# Antibody Fv variants against a bacterial FeoA-like domain

The target is a bacterial ferrous iron transporter FeoA-like domain-containing protein.

Target sequence (residues cited without a prefix): MASLSQLQVGQSARVDAIAGDTTLGQRLMALGLLPGTQLSVIRVAPLGDPITIETHGGQLSLRRADAQHVTVTVDPAQ

Starting Fv (heavy chain H: and light chain L:, each numbered sequentially): VH: EVQLVQSGPELKKPGASVKVSCKASGYTFTSHVINWVRQAPGQGLEWMGWINAHKGETTYADDFKGRFVFSLDTSVSTAYLQISSLKAEDTAVYYCEREGEEPNWGQGTLVTVSS VL: DIQVTQSPSSLSASVGDRVTITCITSTDVFDFLNWYQQKPGKVPKLLISGASKLVPGVPSRFSGSGSGTDFTLTISSLQPEDVATYYCLQLDPSQDTFGQGTKVEIK

Folding the sequences together gives this model.
Amino acid sequence: MASLSQLQVGQSARVDAIAGDTTLGQRLMALGLLPGTQLSVIRVAPLGDPITIETHGGQLSLRRADAQHVTVTVDPAQ
Amino acid sequence: EVQLVQSGPELKKPGASVKVSCKASGYTFTSHVINWVRQAPGQGLEWMGWINAHKGETTYADDFKGRFVFSLDTSVSTAYLQISSLKAEDTAVYYCEREGEEPNWGQGTLVTVSS
Amino acid sequence: DIQVTQSPSSLSASVGDRVTITCITSTDVFDFLNWYQQKPGKVPKLLISGASKLVPGVPSRFSGSGSGTDFTLTISSLQPEDVATYYCLQLDPSQDTFGQGTKVEIK
Repeated sequence: MASLSQLQVGQSARVDAIAGDTTLGQRLMALGLLPGTQLSVIRVAPLGDPITIETHGGQLSLRRADAQHVTVTVDPAQ
Repeated sequence: EVQLVQSGPELKKPGASVKVSCKASGYTFTSHVINWVRQAPGQGLEWMGWINAHKGETTYADDFKGRFVFSLDTSVSTAYLQISSLKAEDTAVYYCEREGEEPNWGQGTLVTVSS
Repeated sequence: DIQVTQSPSSLSASVGDRVTITCITSTDVFDFLNWYQQKPGKVPKLLISGASKLVPGVPSRFSGSGSGTDFTLTISSLQPEDVATYYCLQLDPSQDTFGQGTKVEIK
């Protein structure tokens, strides 16, 4: 079990859960980060913030501080 | 040591094509994004877009959709920028930049388009 | 289609002066804005990430502030080696945009 904040460019994962306060969780879910969502990390900006992920709903940039509240199962390396 | 080494300067006529290479070393090529940035003589920096070296996913800035194509050859850790139907206003230095926590820039490639 | 307006386009200042450069974005970009320095004939160099995070090795006289749409790069005491053109870069999920640049010279 890993946090989205720990992923590097090229890794993909499925969202298990979103922890943290209700407001952040609802905002992340409204942006498409729902349990079961498949995502991939497509870019990481200088000094590690923001990270940009791709989902079925498009691309989303997050601070690592917000991403740490998203629990994921990392896909096996292919 | 991370290095991005770009191909040498190009002199082209309008209507021709050019392919700039950006050979990477010192890191895992497929784990980073490569940005392309243009700078016309005496002008500012323009972000052109990026290519994700993992799966080849690309994004182009609006002004660079069409004649500008990013590509990769992962077997030699090299990113490419191809510009077709060259115009005089394409005269510029083209940079590749490895995005990430410790970004690195190529030395730039001057492309001159002159009739 | 985010617009980034950087000002001034150029400035001249004396060694030791406080220099302030601003970037205004057309939409809220949170703190996803970087500052770069480009000396004549050189590749750009990252100074500030995330609006205010100083890159290791960059002199502490450089600082960044702002969030949302209004961002500032400050050089607290201009030095001769700071002669360069400075750029902000806003980061959007799918597209980035540079400011027009600010050329800084010594009087």

All structures and binding outcomes described here are computational predictions, not measurements.

## 1. H:His54→Lys + L:Phe32→Met

Predicted affinity falls sharply with H:His54→Lys + L:Phe32→Met. In the starting design, H:His54 of CDR-H2 hydrogen-bonds to the Gly10 backbone, while L:Phe32 of CDR-L1 rests against Pro50, Ser61 and Arg63. The variant cannot be placed reliably on the target. Exchanging rigid rings for flexible chains may loosen both sites, although their contributions cannot be separated.

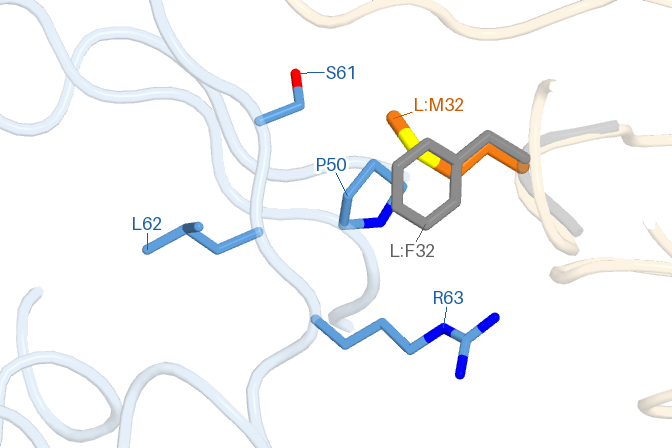
L:Phe32→Met overlaid on the earlier design's pose, with the old side chain gray, the new one orange, and target Pro50, Ser61, Leu62 and Arg63 blue. These views use one predicted model apiece and draw its polar contacts as dashes; the text follows the consensus of the predictions, so the two can differ.

## 2. H:Ser31→Asp + L:Asn34→Lys

H:Ser31→Asp + L:Asn34→Lys is predicted to weaken binding. The original CDR-H1 and CDR-L1 residues only graze Val9 and Pro46, respectively, and the variant's placement is uncertain. Both mutations introduce charge near nonpolar side chains, which could carry an uncompensated desolvation cost.

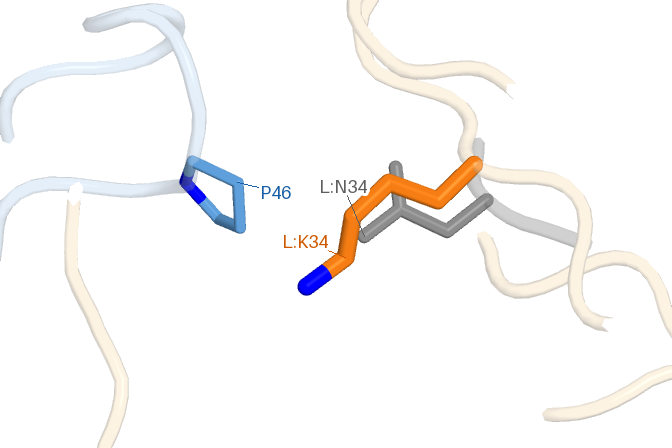
L:Asn34→Lys beside target Pro46.

## 3. H:His32→Tyr + L:Ser94→Thr

H:His32→Tyr + L:Ser94→Thr is predicted to be tolerated, with no clear gain. Before and after mutation, the CDR-H1 residue brushes Val9 and the CDR-L3 residue brushes Gln59. These peripheral positions seem to accommodate slightly larger side chains, and the starting design remains the incumbent.

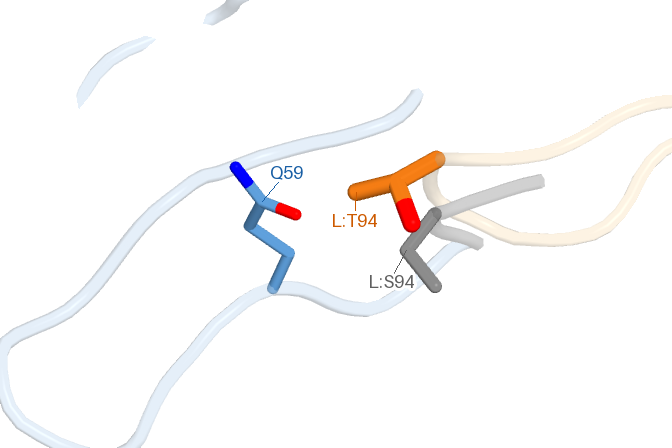
L:Ser94→Thr near target Gln59.

## 4. L:Phe30→Glu

L:Phe30→Glu leaves predicted affinity essentially unchanged and is not retained. This CDR-L1 position trades marginal contact with Arg27 for a salt bridge to Arg63. The new pair may add little because Arg63 already has a partner in L:Asp31, or because water competes for both charges.

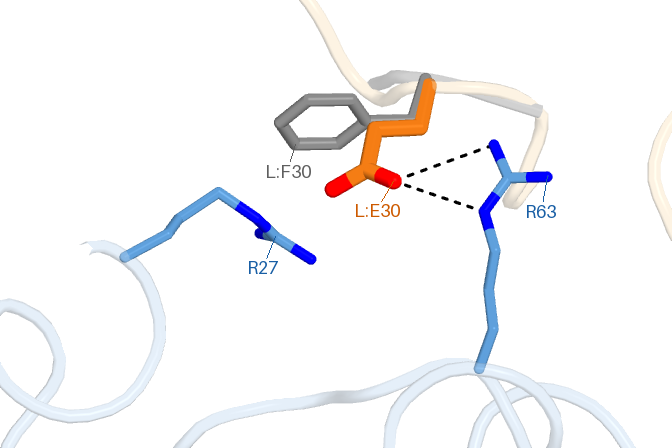
L:Phe30→Glu with target Arg27 and Arg63.

## 5. H:Glu57→Leu + H:Glu101→Trp

Predicted affinity rises with H:Glu57→Leu + H:Glu101→Trp, which becomes the incumbent. In CDR-H2, leucine removes a like-charge encounter with target Glu54 and makes nonpolar contact with Ile42. In CDR-H3, tryptophan gives up the Arg64 salt bridge but keeps the main-chain hydrogen bond to Leu47 and spreads across Leu47, Gly48 and Arg64.

Backbone hydrogen bonds from H:His54 to Gly10 and from H:Gly100 to Val44 are also lost. Better packing and reduced repulsion plausibly outweigh these losses, but neither mutation can be credited alone.

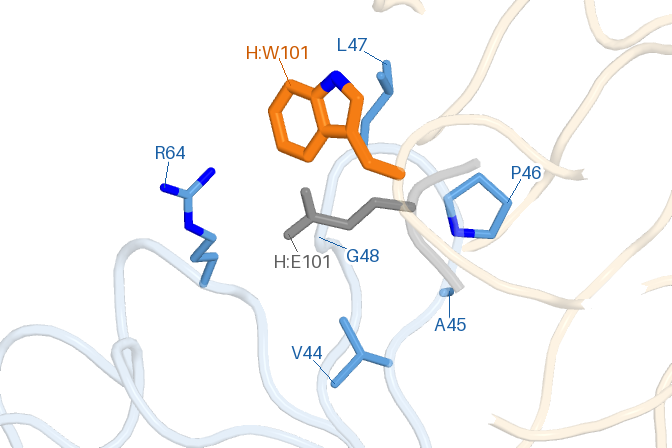
H:Glu101→Trp beside target residues Val44 to Gly48 and Arg64.

## 6. H:Leu57→Val + H:Trp101→Tyr

H:Leu57→Val + H:Trp101→Tyr is predicted to be damaging. The shorter valine loses Ile42 and only skims Glu54. Tyrosine retains the hydrogen bond and packing at Leu47 but no longer covers Gly48 or Arg64. Side-chain reach therefore appears to matter at one or both positions.

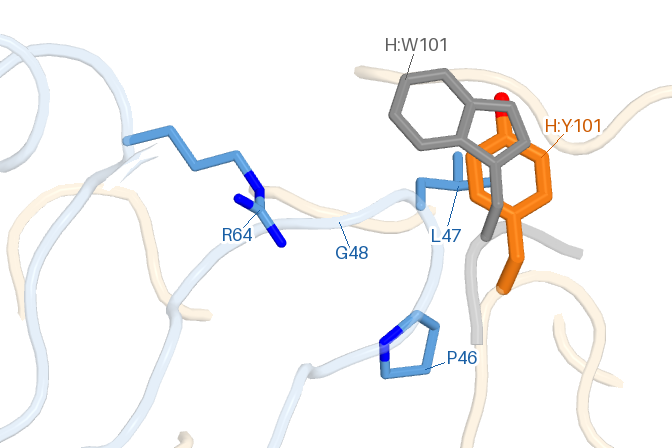
H:Trp101→Tyr with target Pro46, Leu47, Gly48 and Arg64.

## 7. H:Ser31→Gly + L:Pro93→Tyr

With H:Ser31→Gly + L:Pro93→Tyr, predicted affinity falls. Glycine keeps a faint contact with Val9 and loses one with Gln8. In CDR-L3, proline lightly meets Thr52, Gln59 and Ser61, whereas tyrosine grazes Arg43 and Ser61; nearby, L:Leu91 gains contact with Pro50. These shifts do not explain the decline, though both mutations could make their loops more flexible.

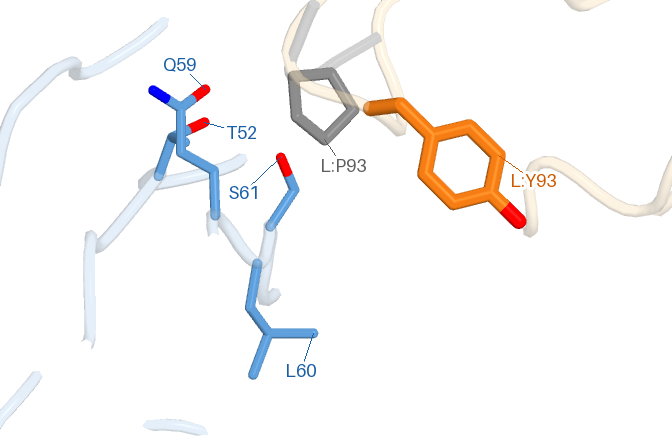
L:Pro93→Tyr near target Thr52, Gln59, Leu60 and Ser61.

## 8. H:Gly100→Ala

H:Gly100→Ala is predicted to strengthen binding and is carried forward. Like glycine, alanine lies loosely along Val44 to Leu47, but the adjacent H:Glu99 now makes contact with Val44. Because the added methyl group restricts backbone freedom, it may help hold CDR-H3 in a shape that fits this segment.

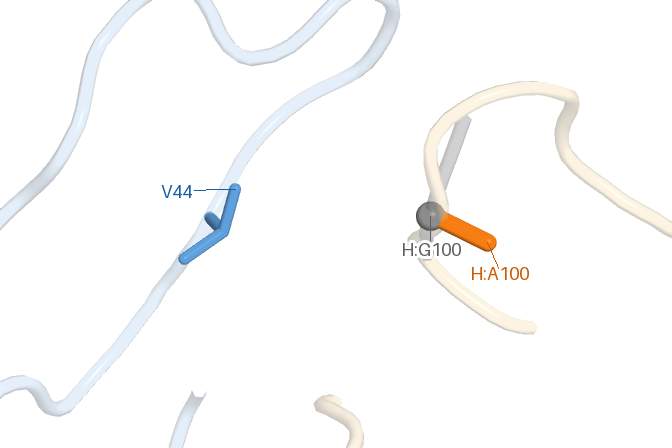
H:Gly100→Ala beside target Val44.

## 9. H:Trp50→Tyr + L:Lys53→Glu

H:Trp50→Tyr + L:Lys53→Glu is predicted to be advantageous, giving a new incumbent. Tyrosine preserves the CDR-H2 aromatic contact with Ile42 and Arg43. The CDR-L2 glutamate still lies against Leu47, but replaces a salt bridge to Asp49 with a like-charge approach. That exchange would ordinarily be unfavorable, so these contacts leave the gain unexplained.

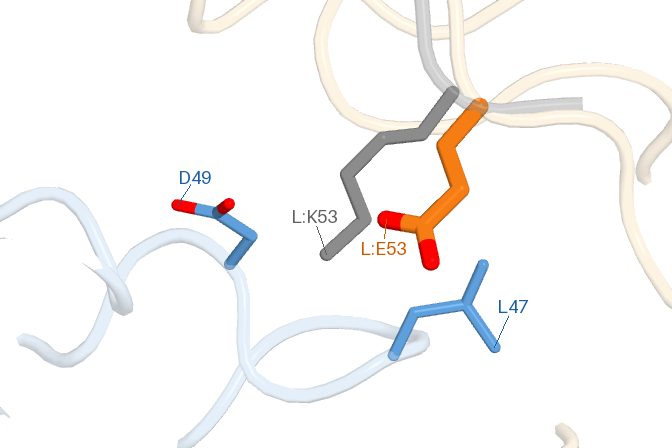
L:Lys53→Glu with target Leu47 and Asp49.

## 10. L:Phe32→Ala

The single mutation L:Phe32→Ala is predicted to be severely damaging. The phenyl ring spans Pro50, Ser61, Leu62 and Arg63, whereas alanine maintains no stable contact with the target. The ring thus appears to be a principal anchor, covering a surface that a methyl group cannot reach.

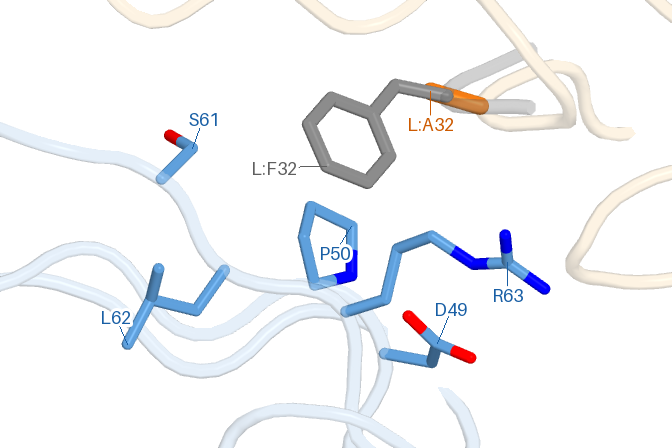
L:Phe32→Ala facing target Asp49, Pro50, Ser61, Leu62 and Arg63.

## 11. L:Phe30→Tyr + L:Asp96→Ala

Predicted affinity falls steeply for L:Phe30→Tyr + L:Asp96→Ala. In the incumbent, L:Phe30 only brushes Arg63, while L:Asp96 of CDR-L3 forms a salt bridge with Arg43. The variant yields no dependable bound structure. Loss of the carboxylate is the likelier cause, since L:Phe30 accepted glutamate in variant 4, but it is not tested alone.

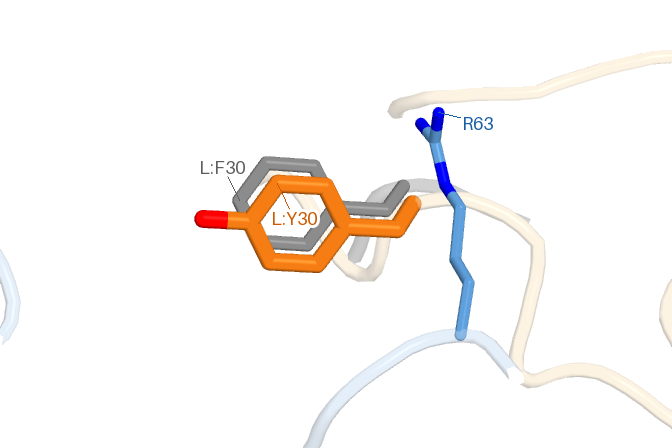
L:Phe30→Tyr overlaid on the earlier design's pose, near target Arg63.

## 12. H:Ala100→Gly + H:Trp101→Glu

H:Ala100→Gly + H:Trp101→Glu is predicted to weaken binding greatly. Both positions revert to their starting residues, and glycine recovers its main-chain hydrogen bond to Val44. Glutamate keeps the Leu47 hydrogen bond and contacts with Leu47 and Gly48, yet makes neither packing nor a salt bridge with Arg64. The regained bond apparently cannot compensate for losing the methyl group and indole ring together.

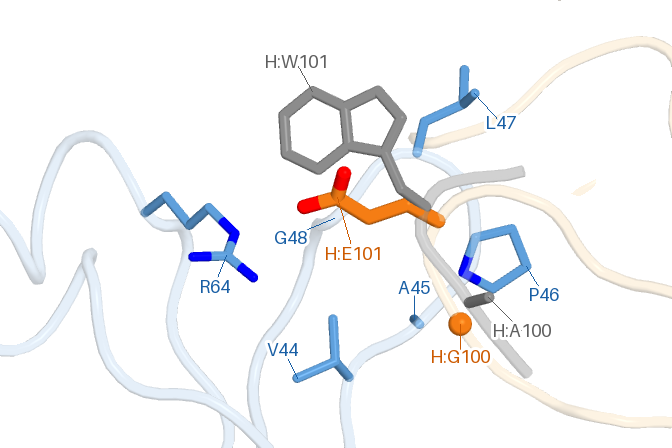
H:Ala100→Gly + H:Trp101→Glu along target Val44 to Gly48, with Arg64.

## 13. H:Tyr50→Phe + L:Phe32→Tyr

H:Tyr50→Phe + L:Phe32→Tyr, which removes one hydroxyl and adds another, lowers predicted affinity. H:Phe50 keeps Arg43 but loses Ile42. L:Tyr32 retains Pro50, Ser61 and Arg63 and hydrogen-bonds to the Ser61 backbone, but loses Leu62.

Elsewhere, H:Glu99 leaves Ala45, although H:His54 regains its Gly10 bond, L:Pro93 settles against Thr52 and Gln59, and L:Glu53 no longer crowds Asp49. The lost nonpolar contacts may outweigh these gains.

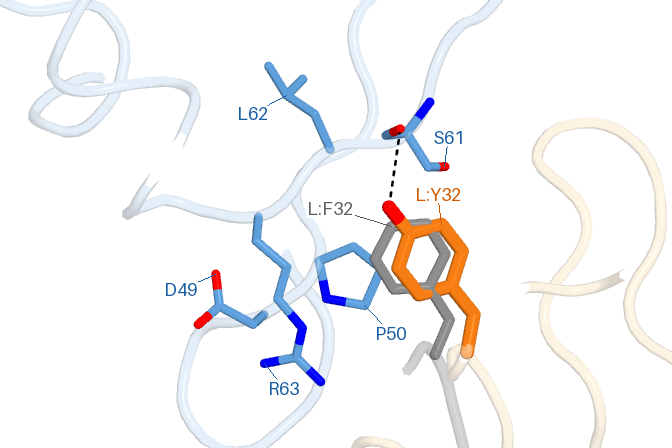
L:Phe32→Tyr with target Asp49, Pro50, Ser61, Leu62 and Arg63.

## 14. H:Asn35→Leu + L:Ser49→Gly

Predicted affinity rises for H:Asn35→Leu + L:Ser49→Gly, and both mutations enter the incumbent. The CDR-H1 leucine, like asparagine, only skirts Arg43. At the framework position, glycine forfeits serine's hydrogen bond to the Pro46 backbone and most of its contact with Leu47, while L:Val55 comes to rest against Leu47. The vacated space may let this target loop sit better, though H:Leu35 could also contribute through packing within the Fv.

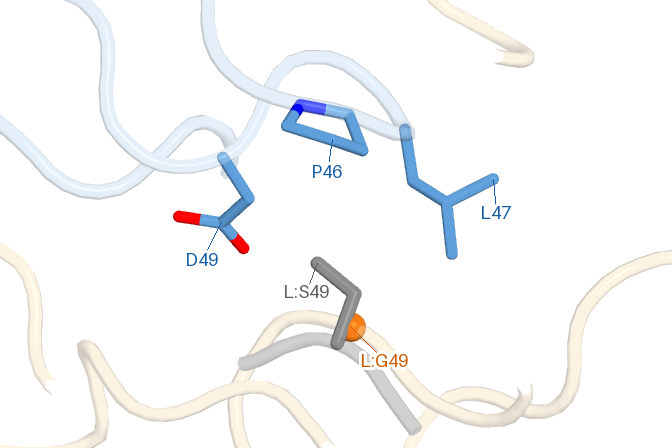
L:Ser49→Gly near target Pro46, Leu47 and Asp49.

## 15. H:Glu99→Gln

H:Glu99→Gln is predicted to be damaging. The similarly sized glutamine preserves this CDR-H3 position's contacts with Val44, Ala45 and Pro46 but loses the Arg43 salt bridge. A bridge gained between L:Asp31 and Arg63 does not make up the difference, suggesting that negative charge is specifically valuable beside Arg43.

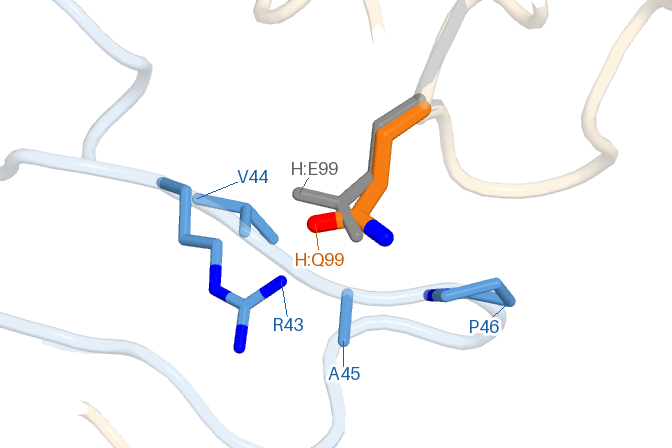
H:Glu99→Gln with target Arg43, Val44, Ala45 and Pro46.

## 16. H:Asn52→Glu + H:Ala100→Asp

A large fall in predicted affinity follows H:Asn52→Glu + H:Ala100→Asp. The CDR-H2 asparagine hydrogen-bonds to the Ile42 backbone; glutamate loses this bond and lies against Val9. Aspartate remains loosely near Ala45 to Leu47 but loses touch with Val44, and H:Trp101 disengages from Arg64. Both carboxylates face largely nonpolar surroundings, which probably adds to the cost of the lost contacts.

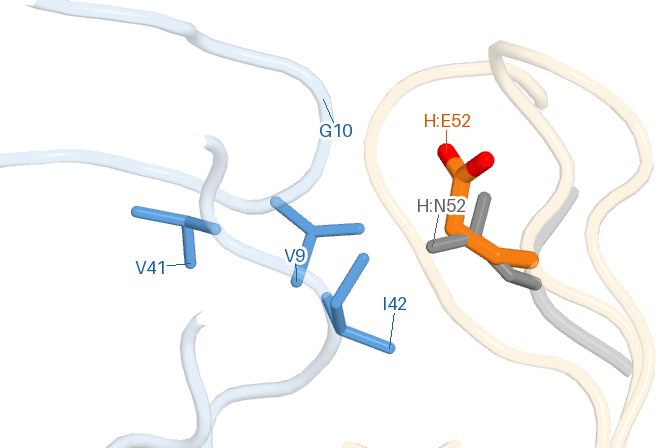
H:Asn52→Glu among target Val9, Gly10, Val41 and Ile42.

## Final design and target preferences

The best design is variant 14, whose predicted affinity is far above that of the start and whose interface is modelled with confidence. It carries H:Asn35→Leu + H:Trp50→Tyr + H:Glu57→Leu + H:Gly100→Ala + H:Glu101→Trp + L:Ser49→Gly + L:Lys53→Glu.

Final sequence: VH: EVQLVQSGPELKKPGASVKVSCKASGYTFTSHVILWVRQAPGQGLEWMGYINAHKGLTTYADDFKGRFVFSLDTSVSTAYLQISSLKAEDTAVYYCEREAWEPNWGQGTLVTVSS VL: DIQVTQSPSSLSASVGDRVTITCITSTDVFDFLNWYQQKPGKVPKLLIGGASELVPGVPSRFSGSGSGTDFTLTISSLQPEDVATYYCLQLDPSQDTFGQGTKVEIK

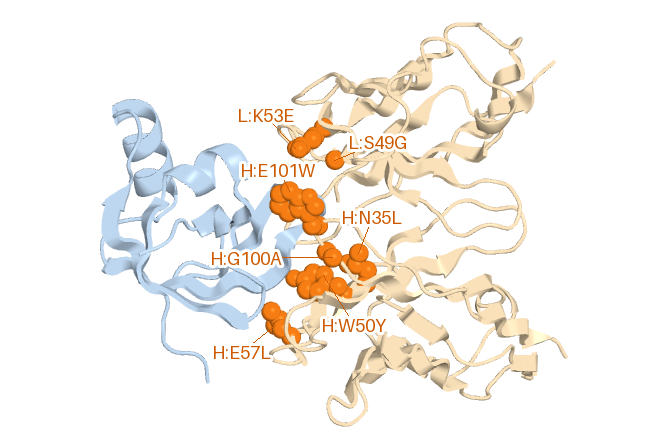
The final complex, with the target pale blue, the binder pale orange and side chains that differ from the start shown as orange spheres.

The predictions favor an acidic pair around Arg43, H:Glu99 and L:Asp96, with direct evidence for the former. They also favor broad aromatic cover, from L:Phe32 over Pro50 and Ser61 to Arg63, and from H:Trp101 over Leu47, Gly48 and Arg64. Ile42 appears best served by H:Tyr50, the nonpolar reach of H:Leu57 and a backbone hydrogen bond from H:Asn52.

Along Val44 to Leu47, the preferred combination includes small residues at H:Ala100 and L:Gly49, with H:Pro103 and L:Leu46 against Pro46 and L:Val55 against Leu47. L:Glu53 bridges to Arg64 in the final model, which may offset its proximity to Asp49.

The predictions argue against shrinking the anchoring side chains, neutralizing the partners of Arg43, or placing charge beside nonpolar patches. Extra hydrogen bonds or peripheral salt bridges bring no assured benefit, particularly when they come at the expense of packing.